Interviewer: The target is selenocysteine-specific elongation factor from a bioreactor metagenome, possibly just one domain of it.

Target sequence: MKEEIIKEFKNLKFSPPKYTDMVAKQKDKAGFKMVYDSLIDQSIIIRLNEECTLLNEDYNSGKELIKKYIIENGSIAAGSARELLNTNRKYAVAILEHLDSIKFTKRIENDRVLF

Starting antibody Fv, numbered sequentially along each chain: VH: QVQLTESGPGLVAPSQSLSITCTVSGFSLTSYFVHWVRQPPGKGLEWLVVILNNGKAYYNSALKSRLSISKDNSKSQVFLKMNSLQTDDTAMYYCARGKTMDYWGQGTTLTVSS VL: DIELTQSPATLSVTPGDSVSLSCRASQSVSDFLHWYQQKSHESPRLLIKYASTLESGIPSRFSGSGSGTDFTLSINSVETEDFGMYFCQQDKYTPPTFGGGTKLEIK

This is the structural model for those sequences.
Amino acid sequence: MKEEIIKEFKNLKFSPPKYTDMVAKQKDKAGFKMVYDSLIDQSIIIRLNEECTLLNEDYNSGKELIKKYIIENGSIAAGSARELLNTNRKYAVAILEHLDSIKFTKRIENDRVLF
Amino acid sequence: QVQLTESGPGLVAPSQSLSITCTVSGFSLTSYFVHWVRQPPGKGLEWLVVILNNGKAYYNSALKSRLSISKDNSKSQVFLKMNSLQTDDTAMYYCARGKTMDYWGQGTTLTVSS
Amino acid sequence: DIELTQSPATLSVTPGDSVSLSCRASQSVSDFLHWYQQKSHESPRLLIKYASTLESGIPSRFSGSGSGTDFTLSINSVETEDFGMYFCQQDKYTPPTFGGGTKLEIK
């Protein structure tokens, strides 16, 4: 179960389904929740908000891609981040907001620069 | 030694345009942001605009229709233009460096009066 | 726009006193709150960045605290060169905004 969850996150990279969609497909919902929460506690997956969780290694890869983009272009908009990471707006915004919160990026209007 | 110096016309008539220049030394405009901030006499500070190291600009939305900013990196100069001046645009105008505005110029006074 | 309310408007003290200046934001700005000093006929000077980080070259008698909506600048043992205006400024939201200031004056 743990290894299967990790494999699903690896396949979906920057657009995994939200927890409620994943748990709805499980026969053992309580067991799934326990394993899922343990992956967060172990920092194998990172929860950005209630609807966005991804593999921690993919989050770190995305962070470096965004950094490189900003160095080359001066700033990044949410739409450019979505395209850069090949994801949707929900995940692009969630990642950018988390990067703001850790002082990796700084928001100016709807764009980000490096902190 | 980091230094910013503002220069402008001092006195202008209502409805005319302001052009002020920030001349910088001790750092490169290709590496730092520059802000414009104004302070009416005896009042608080109002942020106007920032120009990024790559030349992209972000304006205070309340003033955006009247402001434009540009720079010449090779001359170490940042230019602010403001159109349709009114008497309540009378203020000290400062330029400031960086994301946190760590260095400020001495300011230049603009008086808008007939 | 984020409104920053500073209190008190004026603070009269004797050199050697310790003081605290308040800044309250109309909504959370996290720790994106900075403090500036402006002496008479001078430009603003950055003192504290990100609520509590002392800017290089600023005396250690200055300190900042707070997060979210409530912030404090503290001056331990005020010196004669400290008299002037103090402004808080947020840059979590565009436009960056400034408080109305607190005047620190000699009693």

Designer: All structures and binding effects here are predictions from evaluating modelled interfaces, not measurements.

Interviewer: The first step changes heavy asparagine 54 and heavy lysine 56 to aspartate. Asn54 hydrogen-bonds to the backbone of target Asn73, and Lys56 forms a salt bridge with target Asp111. What happens?

Designer: The variant ranks far lower, with no reliable binding pose. Asp56 would face Asp111 with a like charge, so repulsion is a plausible cause. The starting design remains the current lead.

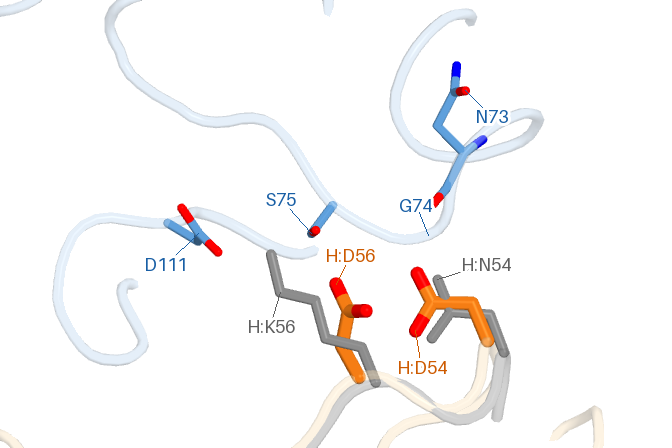
Heavy Asp54 and Asp56 overlaid on the starting pose near target Asn73 and Asp111, with old side chains gray, new ones orange and target residues blue. Dashes in these pictures mark polar contacts in a single prediction; the text counts only contacts that most of the models share.

Interviewer: Next come heavy phenylalanine 33 to isoleucine and light aspartate 31 to glutamate. Phe33 rests against target Val113, while Asp31 pairs with target Lys103.

Designer: This is expected to be a much weaker binder, and its placement is uncertain. Glutamate keeps the charge, so I suspect the missing aromatic ring, though the longer acid could also fit poorly.

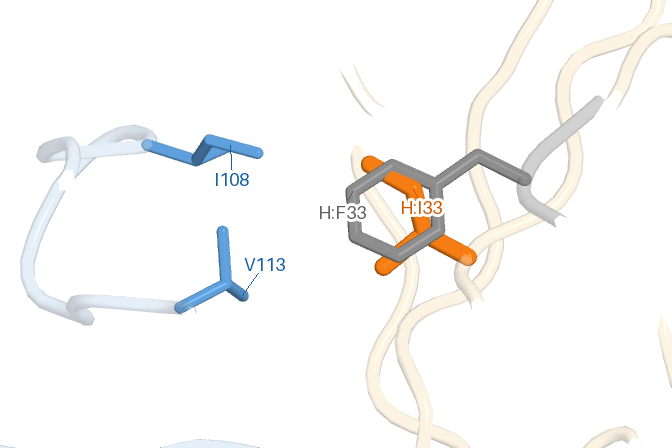
Heavy phenylalanine 33 to isoleucine, beside target Ile108 and Val113.

Interviewer: What about heavy leucine 52 to valine with heavy tyrosine 58 to isoleucine? Leu52 grazes target Gly74, Ile108 and Val113. Tyr58 lies against target Ile108, Glu109 and Asp111, hydrogen-bonding to the last.

Designer: It ranks far lower, without a dependable pose. A short, branched isoleucine probably cannot cover three residues as a flat ring does.

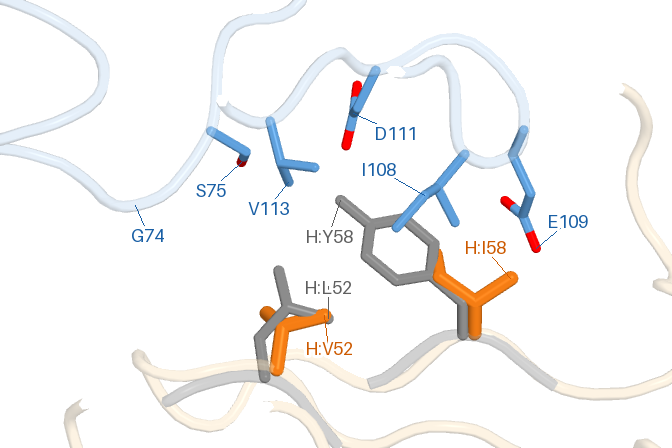
Heavy Val52 and Ile58 overlaid on the starting pose, near target Gly74, Ile108, Glu109 and Asp111.

Interviewer: Now heavy asparagine 54 goes to lysine and heavy lysine 56 to arginine, at the contacts with target Asn73 and Asp111.

Designer: The pair ranks higher and becomes the current lead. Lys54 trades the backbone hydrogen bond for packing against target Asn73 and Gly74, while Arg56 preserves the salt bridge. Lysine's long chain may cover this edge better, and extra positive charge may suit the nearby acids.

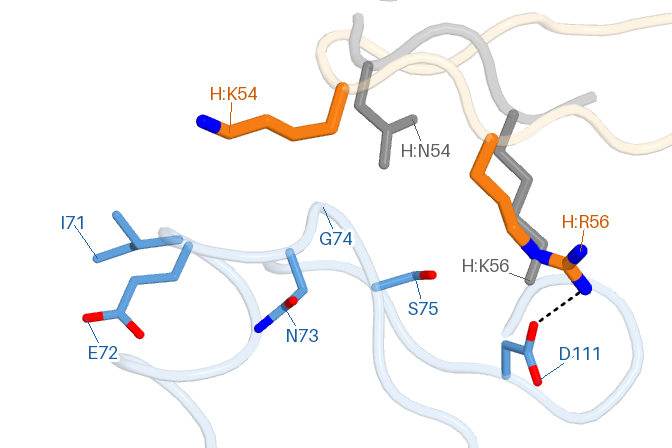
Heavy asparagine 54 to lysine and lysine 56 to arginine, with target Asn73, Gly74 and Asp111.

Interviewer: Then heavy lysine 54 to methionine and heavy lysine 99 to tyrosine. Lys54 has that new packing, and Lys99, in CDR-H3, touches target Phe115 and hydrogen-bonds to the backbone of target Leu114.

Designer: Predicted binding is much weaker, and no clear pose emerges. A rigid ring may crowd position 99, or position 54 may miss its polar tip.

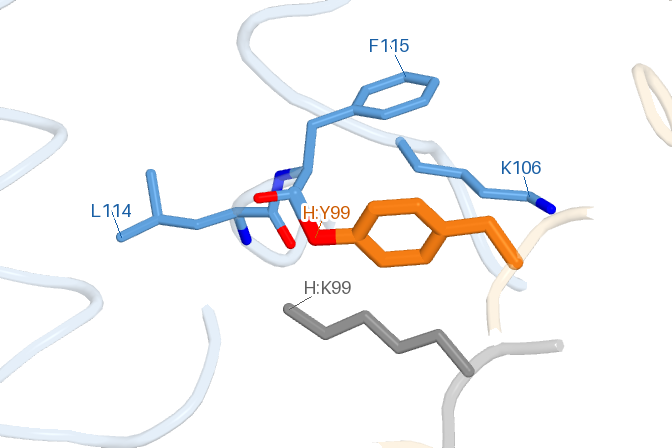
Heavy lysine 99 to tyrosine, near target Lys106, Leu114 and Phe115.

Interviewer: How about heavy phenylalanine 33 to leucine, at the target Val113 contact, plus light lysine 92 to arginine? Lys92 only brushes target Arg107.

Designer: That ranks far below the current lead, and the model cannot place it convincingly. Leucine is hydrophobic but may lack the ring's reach. A bulkier positive group beside Arg107 could also be unwelcome.

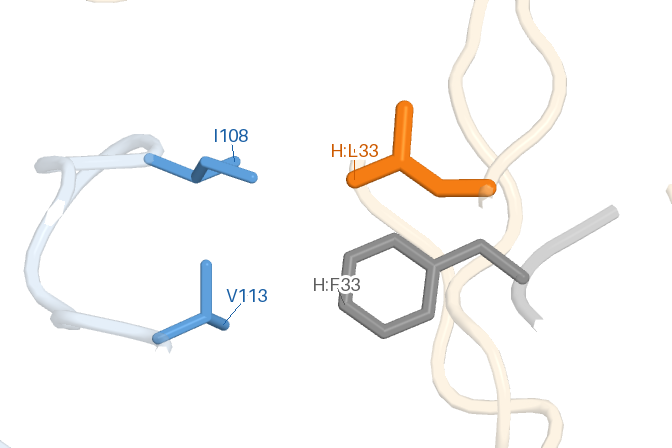
Heavy phenylalanine 33 to leucine, beside target Ile108 and Val113.

Interviewer: The next step returns heavy arginine 56 to lysine and changes heavy lysine 99 to methionine. Arg56 pairs with target Asp111, and Lys99 contacts target Leu114 and Phe115.

Designer: This is expected to be a stronger binder, so it takes over as the current lead. Lys56 keeps the salt bridge. Met99 loses the hydrogen bond but packs against target Lys106 and Phe115. A flexible, neutral chain plausibly nestles there without bringing a second positive charge beside Lys106.

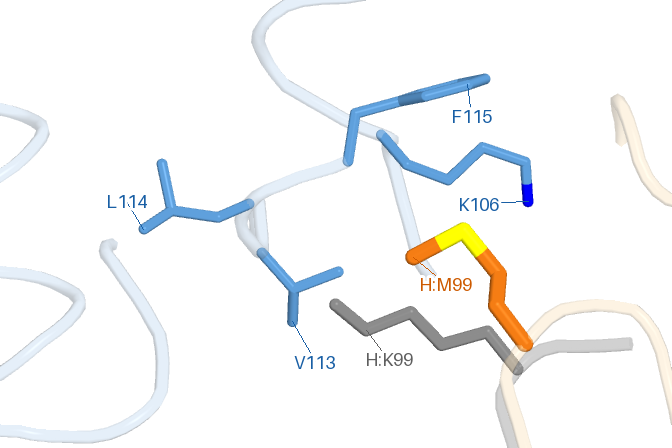
Heavy lysine 99 to methionine, with target Lys106, Leu114 and Phe115.

Interviewer: What follows from heavy lysine 54 to aspartate and heavy methionine 99 to serine? Lys54 lies on target Asn73 and Gly74, and Met99 on target Lys106 and Phe115.

Designer: The design ranks much lower and has no settled pose. Both replacements are short, so both patches of packing are probably lost. Aspartate also brings negative charge near target Glu72.

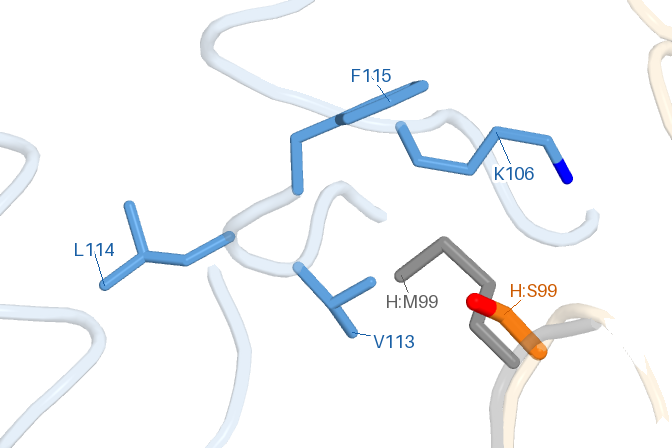
Heavy methionine 99 to serine, overlaid on the lead's pose near target Lys106 and Phe115.

Interviewer: Consider heavy leucine 52 to methionine, light aspartate 31 to proline and light tyrosine 50 to arginine. Leu52 skims target Gly74, Ser75, Ile108 and Val113. Asp31 pairs with target Lys103, and Tyr50 leans on Lys103 and target Phe115.

Designer: Together they give a far weaker predicted binder with no trustworthy pose. Removing Lys103's acidic partner while placing arginine next to it probably turns attraction into repulsion. Met52's share is unclear.

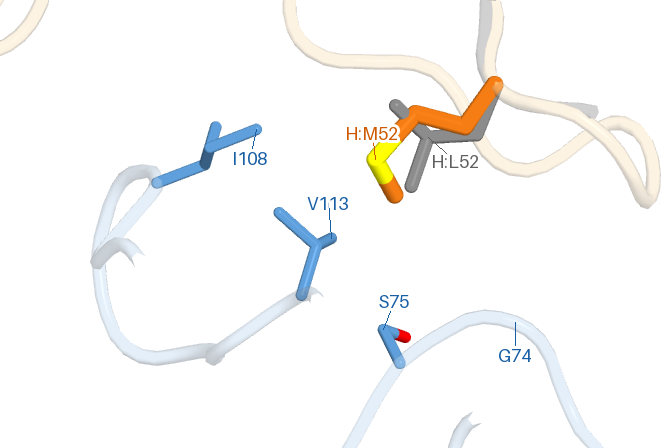
Heavy leucine 52 to methionine, overlaid on the lead's pose among target Gly74, Ser75, Ile108 and Val113.

Interviewer: And heavy leucine 52 to proline with heavy tyrosine 58 to asparagine? That changes the same glancing contact and the ring over target Ile108, Glu109 and Asp111.

Designer: It ranks far lower, and its position on the target is unresolved. Asparagine can hydrogen-bond but offers little packing surface, and proline may distort CDR-H2.

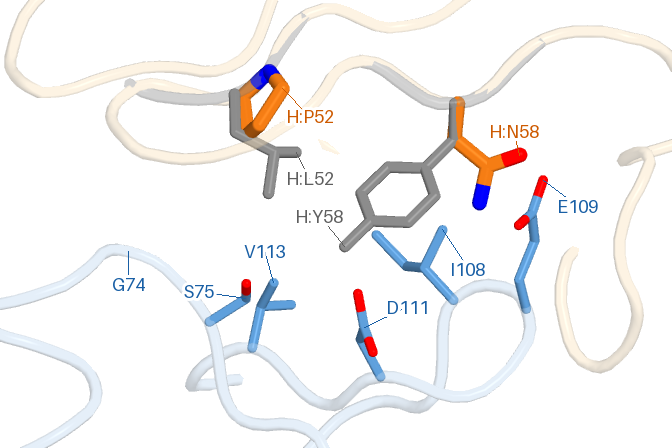
Heavy Pro52 and Asn58 overlaid on the lead's pose, near target Gly74, Ile108, Glu109 and Asp111.

Interviewer: Next, heavy lysine 54 goes back to asparagine and heavy tyrosine 58 to phenylalanine. Lys54 covers target Asn73 and Gly74, and Tyr58's hydroxyl bonds to target Asp111.

Designer: This one ranks lower. Asn54 regains its backbone hydrogen bond to Asn73 and packs on Gly74. Phe58 keeps all the ring's packing but loses the hydrogen bond. The cost could come from that bond or from giving up lysine's length and charge.

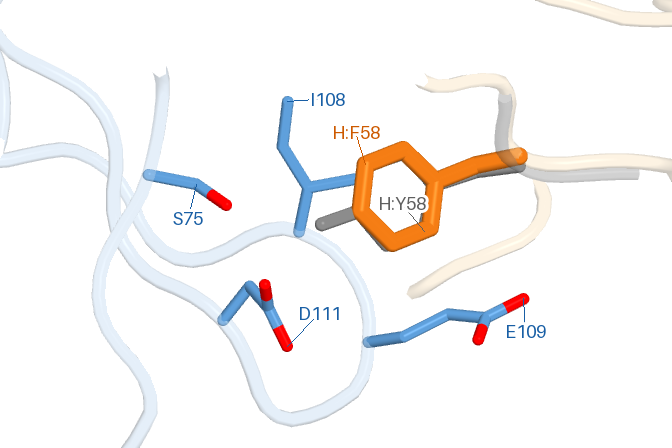
Heavy tyrosine 58 to phenylalanine, against target Ile108, Glu109 and Asp111.

Interviewer: Now take three heavy mutations: leucine 52 to alanine, lysine 54 to arginine and tyrosine 58 to isoleucine. Those residues line the target surface from Asn73 and Gly74 across to Ile108 and Asp111.

Designer: Binding is expected to be much weaker, and no convincing pose forms. Arginine conserves the charge, but shrinking both 52 and 58 likely strips away too much packing.

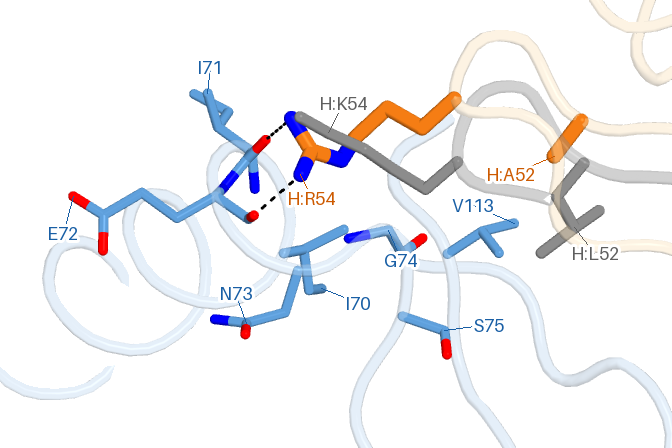
Heavy lysine 54 to arginine and leucine 52 to alanine, near target Glu72, Asn73, Gly74 and Val113.

Interviewer: What of heavy tyrosine 58 to leucine, light aspartate 31 to threonine and light tyrosine 50 to proline? Tyr58 covers target Ile108, Glu109 and Asp111, Asp31 pairs with target Lys103, and Tyr50 touches Lys103 and target Phe115.

Designer: The variant ranks far lower, with no credible pose. Two rings and a salt bridge go at once, probably weakening both chains' hold.

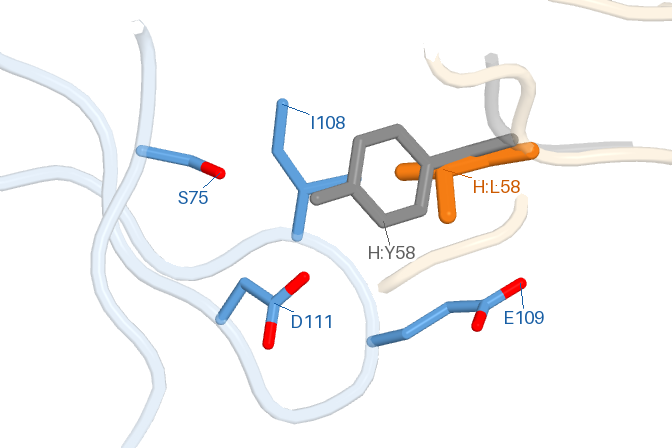
Heavy tyrosine 58 to leucine, overlaid on the lead's pose by target Ile108, Glu109 and Asp111.

Interviewer: Then comes heavy lysine 56 to arginine with light phenylalanine 32 to serine. Lys56 pairs with target Asp111, and Phe32 sits against target Lys106 and Phe115.

Designer: It is expected to be a weaker binder. Arg56 holds the salt bridge, and Ser32 hydrogen-bonds to Lys106, but the ring's packing disappears. Heavy Lys54 also slips off target Asn73. One hydrogen bond seemingly cannot repay the lost surface.

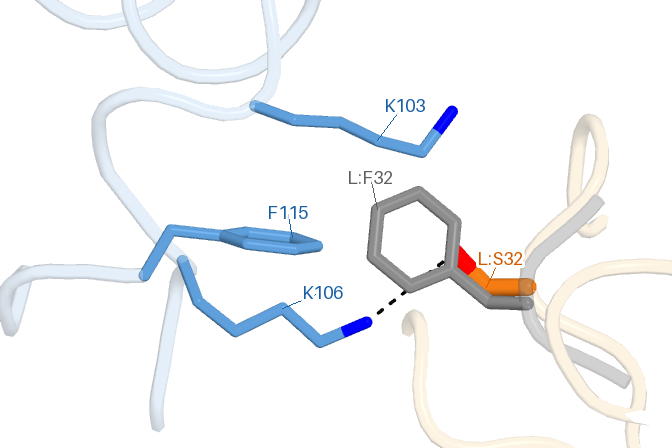
Light phenylalanine 32 to serine, with target Lys103, Lys106 and Phe115.

Interviewer: The next step combines heavy lysine 56 to asparagine, heavy tyrosine 58 to phenylalanine and light proline 96 to tyrosine. Lys56 and Tyr58 both make polar contacts with target Asp111, while Pro96 has no lasting target contact.

Designer: The combination ranks higher and is now the current lead. Asn56 hydrogen-bonds to target Ser75, Phe58 retains the ring's packing, and Tyr96 lightly touches target Lys106 and Ile108. Light Thr94 shifts its hydrogen bond from the backbone of target Glu109 to the side chain. Both polar links to Asp111 prove dispensable here. The new contacts may compensate, but no single mutation can take the credit.

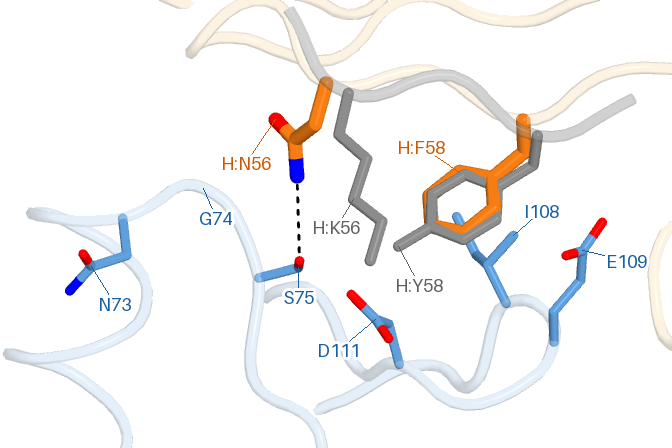
Heavy lysine 56 to asparagine and tyrosine 58 to phenylalanine, with target Ser75, Ile108, Glu109 and Asp111.

Interviewer: How do heavy asparagine 56 to serine, heavy tyrosine 59 to arginine and light threonine 94 to alanine fare? Asn56 bonds to target Ser75. Tyr59 grazes target Glu109, which Thr94 both packs against and hydrogen-bonds to.

Designer: They rank far lower, leaving the pose in doubt. Alanine has no hydroxyl for Glu109, and serine may fall short of Ser75. Any attraction between Arg59 and Glu109 is apparently insufficient.

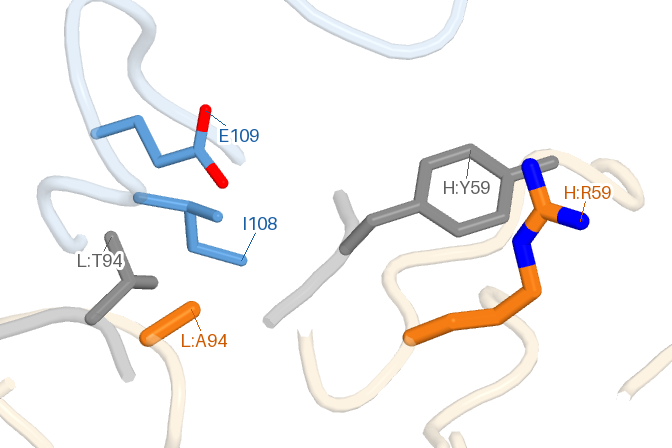
Light threonine 94 to alanine and heavy tyrosine 59 to arginine, near target Ile108 and Glu109.

Interviewer: And heavy tyrosine 59 to asparagine with light phenylalanine 32 to glutamine? Tyr59 has that faint contact with target Glu109, and Phe32 packs against target Lys106 and Phe115.

Designer: This is expected to be a much weaker binder. Asn59 still brushes Glu109, but Gln32 only skims Lys106 and loses Phe115. As with serine, the missing ring at light 32 is the likeliest explanation.

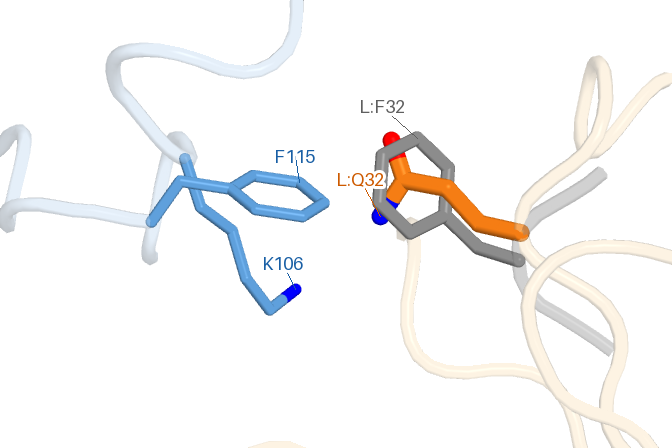
Light phenylalanine 32 to glutamine, beside target Lys106 and Phe115.

Interviewer: What about heavy phenylalanine 33 and heavy leucine 52, both to isoleucine? Phe33 rests on target Val113, and Leu52 grazes Val113 and target Gly74, Ser75 and Ile108.

Designer: The pair ranks lower. Ile52 packs against Gly74 and Val113, but Ile33 makes no consistent contact, and heavy Met99 loses target Phe115. Closer packing at 52 seems not to replace the ring, which may also support CDR-H3.

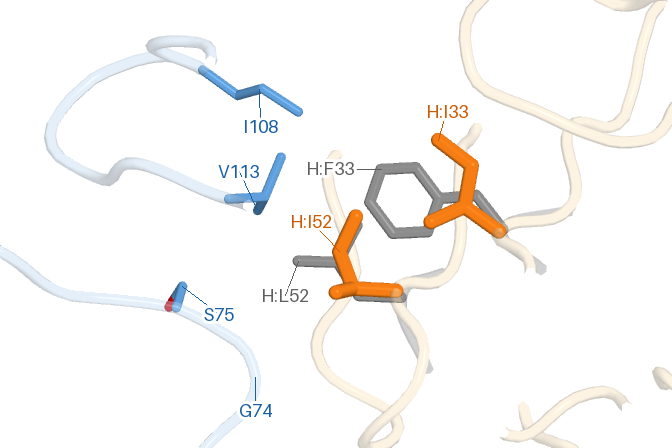
Heavy phenylalanine 33 and leucine 52 to isoleucine, near target Gly74, Ile108 and Val113.

Interviewer: Which design comes out best overall?

Designer: The current lead, which carries heavy Lys54, Asn56, Phe58 and Met99 with light Tyr96. It ranks far higher than the start, though its predicted interface is only moderately confident.

Its sequence: VH: QVQLTESGPGLVAPSQSLSITCTVSGFSLTSYFVHWVRQPPGKGLEWLVVILNKGNAFYNSALKSRLSISKDNSKSQVFLKMNSLQTDDTAMYYCARGMTMDYWGQGTTLTVSS VL: DIELTQSPATLSVTPGDSVSLSCRASQSVSDFLHWYQQKSHESPRLLIKYASTLESGIPSRFSGSGSGTDFTLSINSVETEDFGMYFCQQDKYTPYTFGGGTKLEIK

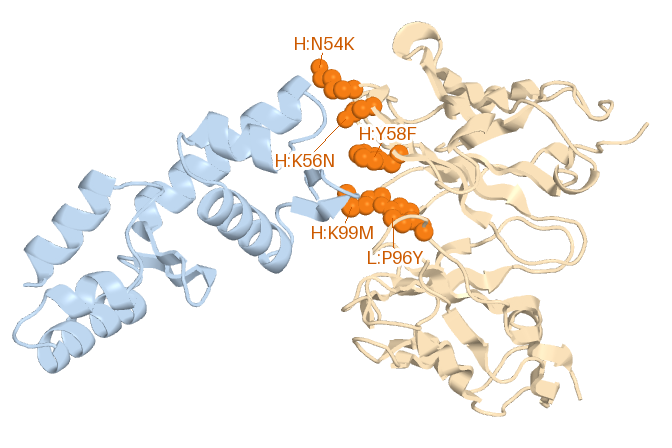
The whole final complex, with the target pale blue, the binder pale orange and side chains that differ from the start as orange spheres.

Interviewer: So what does this target want from a binder?

Designer: Mutations always come in groups here, so preferences at single positions are inferences. The predictions favor aromatic rings at heavy 33 against target Val113, heavy 58 across target Ile108, Glu109 and Asp111, and light 32 and 50 around target Phe115. They also favor flexible, neutral methionine at heavy 99, against target Lys106 and Phe115, and lysine at heavy 54, along target Glu72 to Gly74.

Among polar contacts, light Asp31 and Asp91 pair with target Lys103 and Lys106, and light Thr94 bonds to target Glu109. Heavy 56 can use either a positive side chain toward target Asp111 or asparagine toward target Ser75.

The predictions argue against acids at heavy 54 and 56, positive charge beside target Lys103, prolines at heavy 52 or light 31 and 50, and above all, trading those contacting rings for aliphatic or small polar side chains.